# Antibody variants against yeast POP7

The target is ribonucleases P/MRP protein subunit POP7 from Saccharomyces cerevisiae: MALKKNTHNKSTKRVTKHPSLKTLTHKQIHTTIFVKSTTPYVSALKRINKFLDSVHKQGSSYVAVLGMGKAVEKTLALGCHFQDQKNKKIEVYTKTIEVLDEVITEGQADIDMESDVEDDDKETQLKKRAVSGVELRIYV

The starting antibody Fv, with heavy and light chains each numbered sequentially: VH: QVQLVQSGAEVKKPGASVKVSCKAFGYTFTLYFIHWVRQAPGQGLEWVGWILPGFGYTNYAQKFQGRVTMTRDTSISTAYMELSRLRSDDTAVYYCARLDVYKGALVIWGQGTMVTVSS VL: DIQMTQSPSSVSASVGDRVTIACRASESIDSDVNWYQQRPGKAPQLLIYAASNLQSGVPSRFSGSGSGTDFTLTINSLQPEDFATYYCQQHSSIERTFGGGTKLEIK

In silico complex, binder last:
Amino acid sequence: MALKKNTHNKSTKRVTKHPSLKTLTHKQIHTTIFVKSTTPYVSALKRINKFLDSVHKQGSSYVAVLGMGKAVEKTLALGCHFQDQKNKKIEVYTKTIEVLDEVITEGQADIDMESDVEDDDKETQLKKRAVSGVELRIYV
Amino acid sequence: QVQLVQSGAEVKKPGASVKVSCKAFGYTFTLYFIHWVRQAPGQGLEWVGWILPGFGYTNYAQKFQGRVTMTRDTSISTAYMELSRLRSDDTAVYYCARLDVYKGALVIWGQGTMVTVSS
Amino acid sequence: DIQMTQSPSSVSASVGDRVTIACRASESIDSDVNWYQQRPGKAPQLLIYAASNLQSGVPSRFSGSGSGTDFTLTINSLQPEDFATYYCQQHSSIERTFGGGTKLEIK
């Protein structure tokens, strides 16, 4: 069932943008996996295994697996799997990234009367929020 | 059969420490988080923290930071929770439970360990 | 930390009744709510995960709904074995919190 977020103070909603905190190199794009809280565990296992099979061709000795926020527990569980069941060397680093939330607070500016000076009063604010996470490095 | 079996009841005096054990059966112990949850008599459930046995990492509720230590011995598939500087309001049943990371839920529970703190 | 406010704290009902239990989060937590049943003297058991998904083996008379901050557990056509205490739990943060519980008693 898909979730729909309730507006519980009506005019406030938070839109989290997924900023690139750093530009990934071509090598990193092909050796880094992001695990989201919605990523199925088995799908992540398969993807990590696929990346491990090719990481050496990318000039890297490890696959990086990143899990932020709610994904931390699943990411760590994946790390335990490769350490204990696949006998891989694992390094775990804590990460904190800064994300920009687009916070929209508005009155009832209907239709488009808001296009004038009151557009500034609708206030789209960018707010910084730190998100904690982990990076696994799973060595070949 | 997957199960968690906990150590027996403990009676302690204020100021002492208690260490409760949770032995895992029927699955690969190192792969799953173990959470600890307590329940004072007649009261609700209170989360204490978790340990991930494969790495030994822990996370504790703020209320218990500085008084609780969670450890494990992977050679005998056993997790431990130690609570120090006991007070009478630490009297509770202490449960261990295994997390299902896909569901984000505690699916397999131990039978509970009663810890009584009284003078 | 995220507070979970559960209501009512107790409810008295008869076999065959429909009961609804509410849980409110102090901030939006999407669908990151689980529901547990605890019978007297027993460990809790998972009923519902991700707000609305029935755990394997749970009767279809149980259902969960909600997202954001407001969540409900509904039991249709109560059976004798349903008289227990029910807890919601958030898992949107690493530090879990439970609601205060709802004791469902036979009338």

Every structure and binding outcome here is a computed prediction rather than a measurement.

## The heavy-chain loops

Does the heavy Phe33→Leu mutant lose predicted affinity for the target?

Prediction: Yes, it loses a great deal against the reference, meaning the best design so far, here the starting one. In CDR-H1, Phe33 rests against target Glu73 and Leu76. With leucine, the antibody cannot be placed reliably, so its contacts are unknown. The broad aromatic ring may be needed to cover this helical surface, and Phe33 stays.

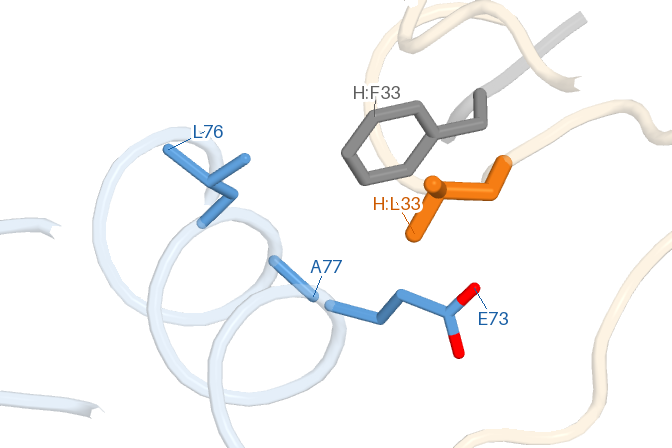
Heavy Phe33→Leu, with the old side chain in gray, the new one in orange, and target Glu73, Leu76 and Ala77 in blue. Dashes in these pictures mark polar contacts in a single prediction; some don't hold up in repeat predictions, and the text doesn't count them.

Is heavy Gly104→His estimated to improve, impair or maintain binding?

Prediction: It likely improves binding, and this mutant becomes the reference. Gly104 in CDR-H3 has no lasting contact with the target, whereas histidine hydrogen-bonds to the backbone of target Ser37. A polar side chain apparently reaches a loop that glycine cannot.

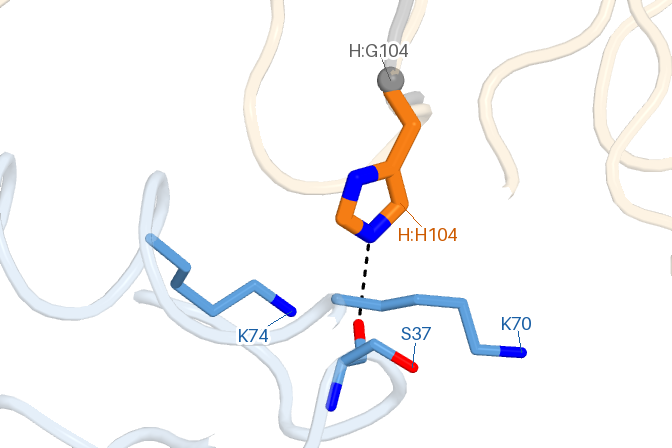
Heavy Gly104→His with target Ser37, Lys70 and Lys74.

True or false: with heavy Gly54→Gln and Phe55→Thr, is the antibody expected to bind less well than the reference?

Prediction: True, far less well, and neither change is kept. In CDR-H2, the Gly54 backbone hydrogen-bonds to target Gln83, while Phe55 lies against target Leu76, Gly79, Cys80, Gln83, Ile90 and Val92. The mutant yields no trustworthy bound structure. Threonine may cover this largely nonpolar patch poorly, or the loop may need glycine's flexibility; the two effects cannot be separated.

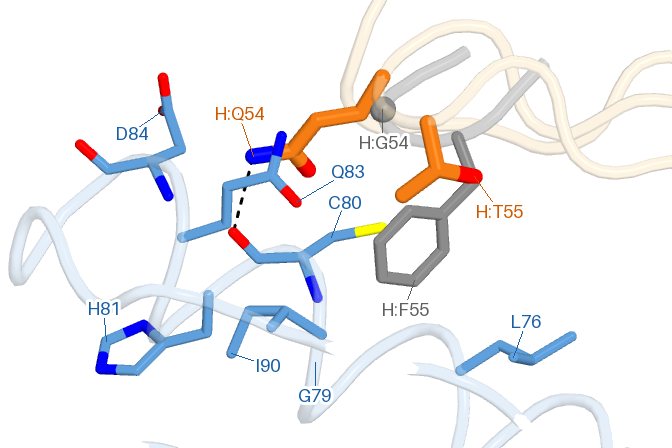
Heavy Gly54→Gln and Phe55→Thr with target residues including Leu76, Cys80, Gln83 and Ile90.

Would one anticipate the heavy Leu99→Phe mutant to bind less well than the reference?

Prediction: No, one would anticipate better binding, and Phe99 is carried forward. Both side chains press against target Glu73 from CDR-H3. The larger ring may fill that space more snugly, but no new partner explains the gain.

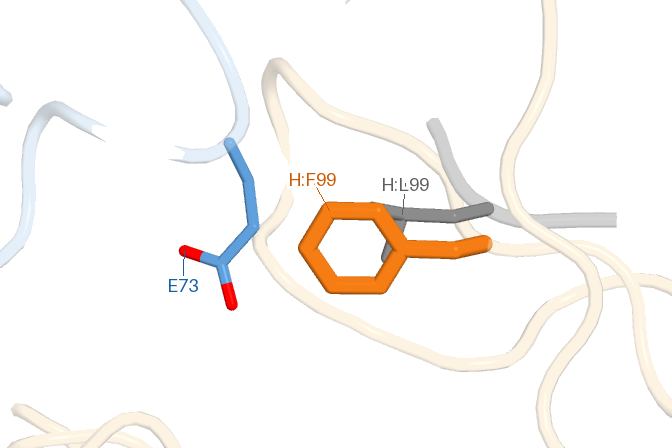
Heavy Leu99→Phe with target Glu73.

Are heavy Thr28→Gln and Phe55→Tyr likely to strengthen modelled binding?

Prediction: No, they probably weaken it greatly, so the reference stands. Thr28 only grazes target Asp84 and Gln85, while Gln28 hydrogen-bonds to Gln85. Tyr55 adds hydrogen bonds to target Gln83 and the Gly79 backbone but gives up Leu76.

Elsewhere, heavy Leu31, Phe33 and His35 gain contacts, but heavy Gly54 loses its bond to target Gln83, heavy Tyr57 leaves Val92, and light Asp30 loses its salt bridge to Lys70. Accommodating the hydroxyl may shift the antibody, though neither change is tested alone.

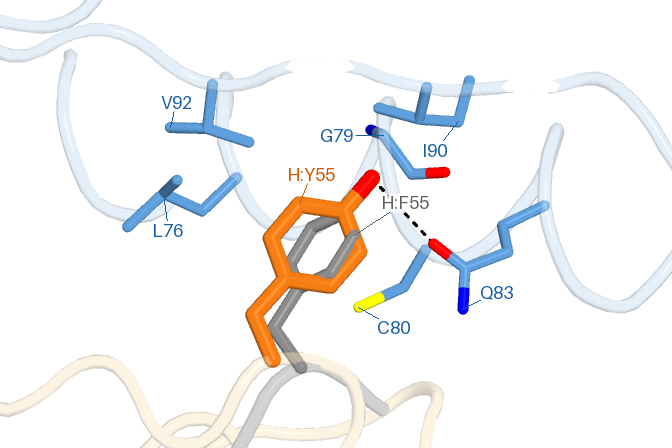
Heavy Phe55→Tyr with target Leu76, Gly79, Cys80, Gln83, Ile90 and Val92.

## Both chains around target Glu73

Does the mutant with heavy Tyr57→Ile and light Ile94→Leu lose predicted affinity?

Prediction: No, it gains affinity, and both changes enter the reference. Heavy Ile57 keeps tyrosine's contact with target Val92 but not Leu76. In CDR-L3, Ile94 only brushes target Glu73, whereas Leu94 settles against Val72 and Glu73. Heavy Tyr102 also meets target Tyr41. Leucine's branching may fit better, but the gain belongs to the pair.

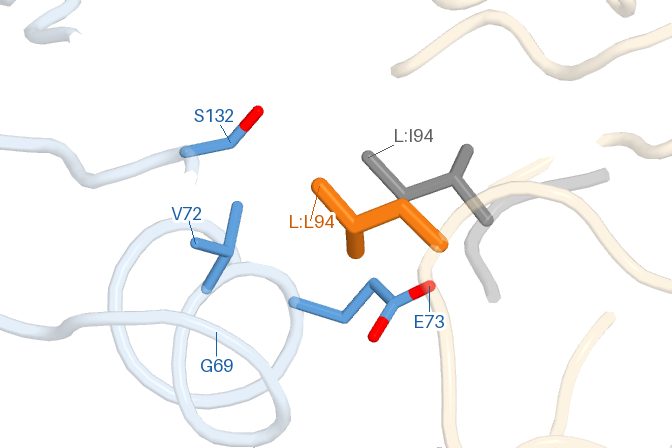
Light Ile94→Leu with target Gly69, Val72, Glu73 and Ser132.

Is light Leu94→Val estimated to improve, impair or maintain binding?

Prediction: It likely impairs binding slightly, so Leu94 stays. Valine loses target Val72 and scarcely reaches Glu73. Heavy Trp50 also parts from Glu73, and heavy Tyr102 from target Tyr41, while light Gln3 and Ser26 pick up target His8. Valine, like isoleucine, branches next to the backbone, which suggests that leucine helps by carrying its bulk farther out.

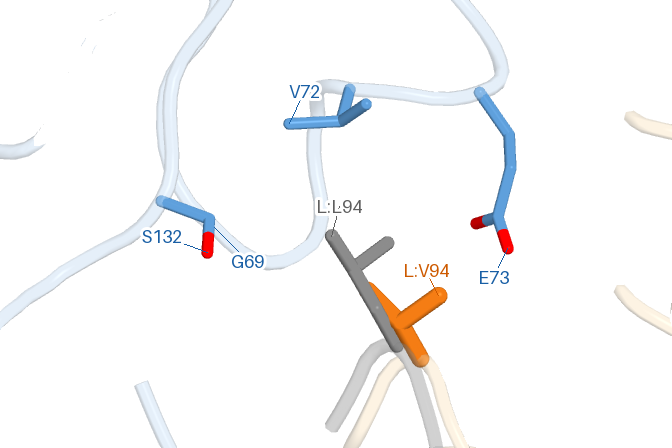
Light Leu94→Val with target Gly69, Val72, Glu73 and Ser132.

True or false: with heavy Phe99→Leu and Val101→Ile, does computed binding fall below that of the reference?

Prediction: False; it is about as good, and the reference is unchanged. Leu99 makes only marginal contact with target Glu73, where phenylalanine sits closely. Ile101 keeps valine's contact with target Lys74 and extends to Glu73. Since Phe99 alone outperforms leucine, the extra carbon of Ile101 plausibly makes up for the missing ring.

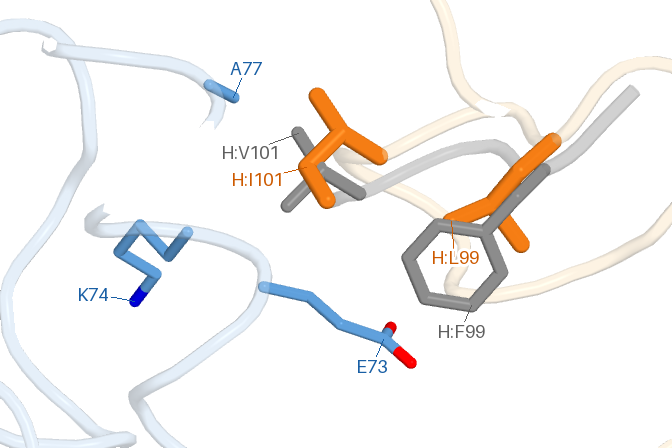
Heavy Phe99→Leu and Val101→Ile with target Glu73, Lys74 and Ala77.

Would one anticipate weaker binding with light Asp30→Glu and Leu94→Tyr?

Prediction: No, comparable binding is anticipated, and neither change is adopted. Glu30 preserves the salt bridge to target Lys70 and adds one to Lys17. Tyr94 leaves target Val72 and Glu73 and just skims Lys5. Heavy Trp50 and Tyr102 lose their hold on target Glu73 and Tyr41, while contacts appear elsewhere with target Leu3, Lys5 and Gln108. Gains at the edge may balance losses at the centre.

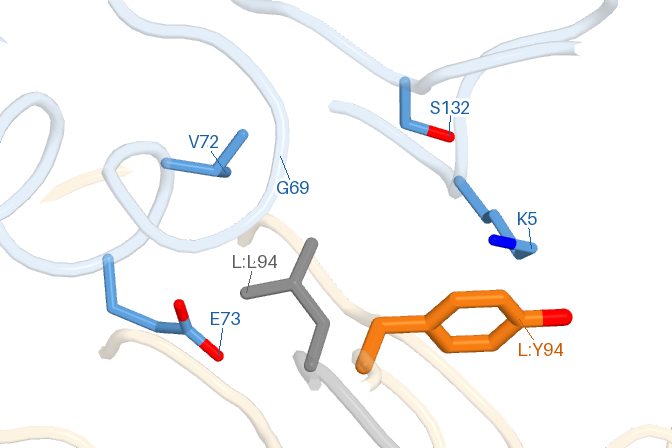
Light Leu94→Tyr with target Lys5, Gly69, Val72, Glu73 and Ser132.

## CDR-H3 and the surrounding loops

Are heavy Tyr102→Asp and light Ser93→Thr likely to strengthen modelled binding?

Prediction: Yes, likely, and both are carried forward. Tyr102 simply leans on target Tyr41. Asp102 fits against Pro40 and Tyr41, hydrogen-bonds to the Tyr41 backbone and forms a salt bridge with target Lys74. Heavy Val101 also gains Tyr41, and heavy His104 recovers a bond to target Ser37 that has lapsed in the reference.

A short acidic side chain suits a site offering both a backbone amide and a lysine. Light residue 93 has no consistent contact in either form, so Asp102 is the likelier contributor, although no mutant isolates it.

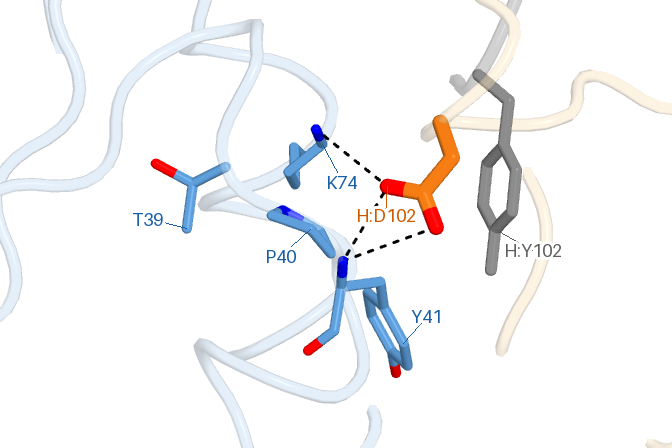
Heavy Tyr102→Asp with target Thr39, Pro40, Tyr41 and Lys74.

Does the mutant with heavy His35→Asn and light Glu27→Met lose predicted affinity?

Prediction: No, affinity is roughly preserved, and the reference stands. His35 hardly meets target Glu73, and Asn35 has no stable partner. Light residue 27 trades a glancing contact with target His8 for packing against Ser11. Heavy Trp50 loses its hydrogen bond to Glu73, while other heavy residues gain target Met1 and His81. Both original side chains seem to contribute little directly.

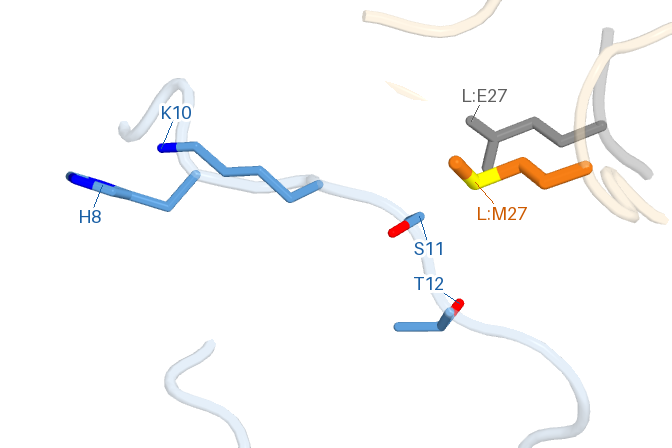
Light Glu27→Met with target His8, Lys10, Ser11 and Thr12.

## Along the target helix from Gly79 to Gln85

Are heavy Phe55→Tyr and His104→Leu estimated to improve, impair or maintain binding?

Prediction: They likely impair it, and both are dropped. Tyr55 hydrogen-bonds to the backbone of target Gly79 and Cys80 but loses Leu76 and Ile90. Leu104 cannot supply histidine's side-chain hydrogen bond and only grazes target Ser37 and Lys70. Despite some new contacts elsewhere, heavy Trp50 loses target Glu73 and heavy Gly54 loses its bond to Gln83. Either change could be responsible, though both Tyr55 mutants fare worse and share the Gly54 loss.

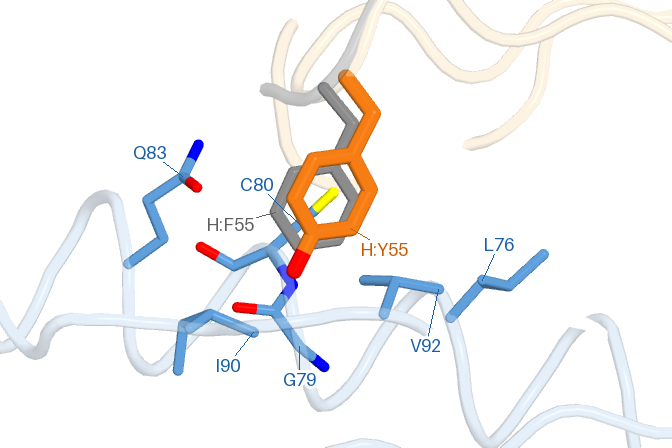
Heavy Phe55→Tyr with target Leu76, Gly79, Cys80, Gln83, Ile90 and Val92.

True or false: with heavy Phe55→Val and light Ser92→Gln, is the antibody expected to bind less well than the reference?

Prediction: False; it binds about as well, and the reference is retained. Of phenylalanine's broad patch, Val55 keeps only target Cys80, but heavy Ile57 now covers Leu76 and Val92. Light Gln92 hydrogen-bonds to target Lys70, which serine scarcely reaches. These gains may offset the smaller side chain, so a ring at heavy 55 appears dispensable in this setting.

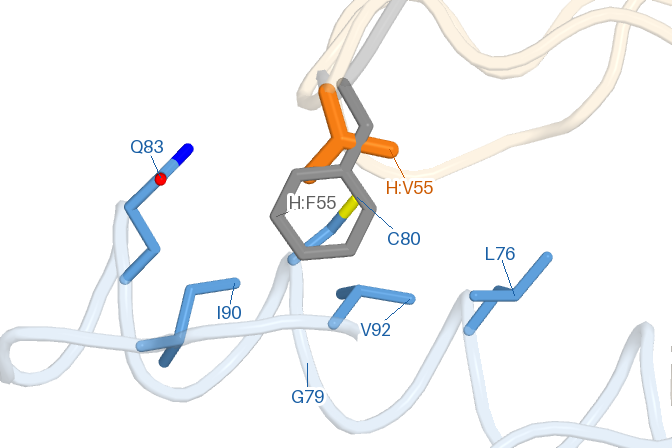
Heavy Phe55→Val with target Leu76, Gly79, Cys80, Gln83, Ile90 and Val92.

Would one anticipate the heavy Thr28→Ser mutant to bind less well than the reference?

Prediction: No, comparable binding is anticipated, and Thr28 stays. Either residue merely brushes target Gln85, so threonine's methyl group seems to matter little. Heavy Leu31 gains target His81 and light Glu27 forms a salt bridge with target Arg14, without evident benefit.

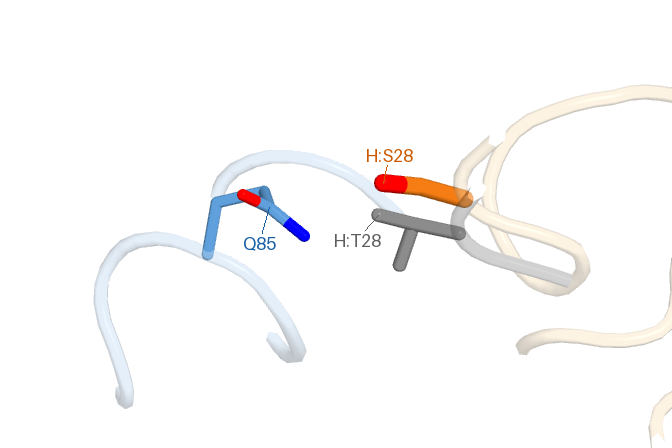
Heavy Thr28→Ser with target Gln85.

## The whole interface

The best design overall carries heavy Tyr57→Ile, Leu99→Phe, Tyr102→Asp and Gly104→His, with light Ser93→Thr and Ile94→Leu. It is predicted to bind far better than the start, through a confidently modelled interface.

Its sequence is: VH: QVQLVQSGAEVKKPGASVKVSCKAFGYTFTLYFIHWVRQAPGQGLEWVGWILPGFGITNYAQKFQGRVTMTRDTSISTAYMELSRLRSDDTAVYYCARFDVDKHALVIWGQGTMVTVSS VL: DIQMTQSPSSVSASVGDRVTIACRASESIDSDVNWYQQRPGKAPQLLIYAASNLQSGVPSRFSGSGSGTDFTLTINSLQPEDFATYYCQQHSTLERTFGGGTKLEIK

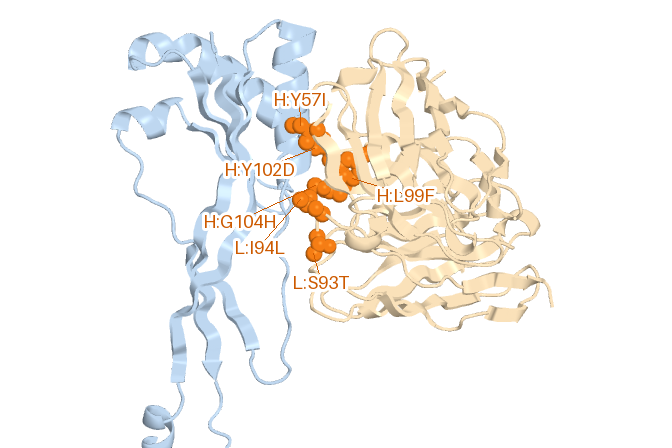
The final complex, with the target in pale blue, the antibody in pale orange and side chains that differ from the start as orange spheres.

What does POP7 want from a binder?

The predictions favor nonpolar cover along the target helix, from heavy Leu31, Phe33, Leu52 and Phe55, with hydrogen bonds from heavy Thr30 and the Gly54 backbone to target Asp84 and Gln83. Around target Glu73, they favor aromatic heavy Trp50 and Phe99, aliphatic light Leu94 and positively charged light Arg96. Acidic side chains answer the target's lysines: light Asp30 and Asp32 at Lys70, and heavy Asp102 at Lys74. Heavy Val101 packs against target Tyr41 and Lys74, while polar heavy His104 reaches the Ser37 backbone.

They disfavor leucine at heavy 33 and, mildly, valine at light 94. On the weaker evidence of paired changes, they also discourage heavy Tyr55, Leu104, and Gln54 together with Thr55. Extra hydrogen bonds or peripheral contacts bring no predicted gain in the mutants that give up central contacts in exchange.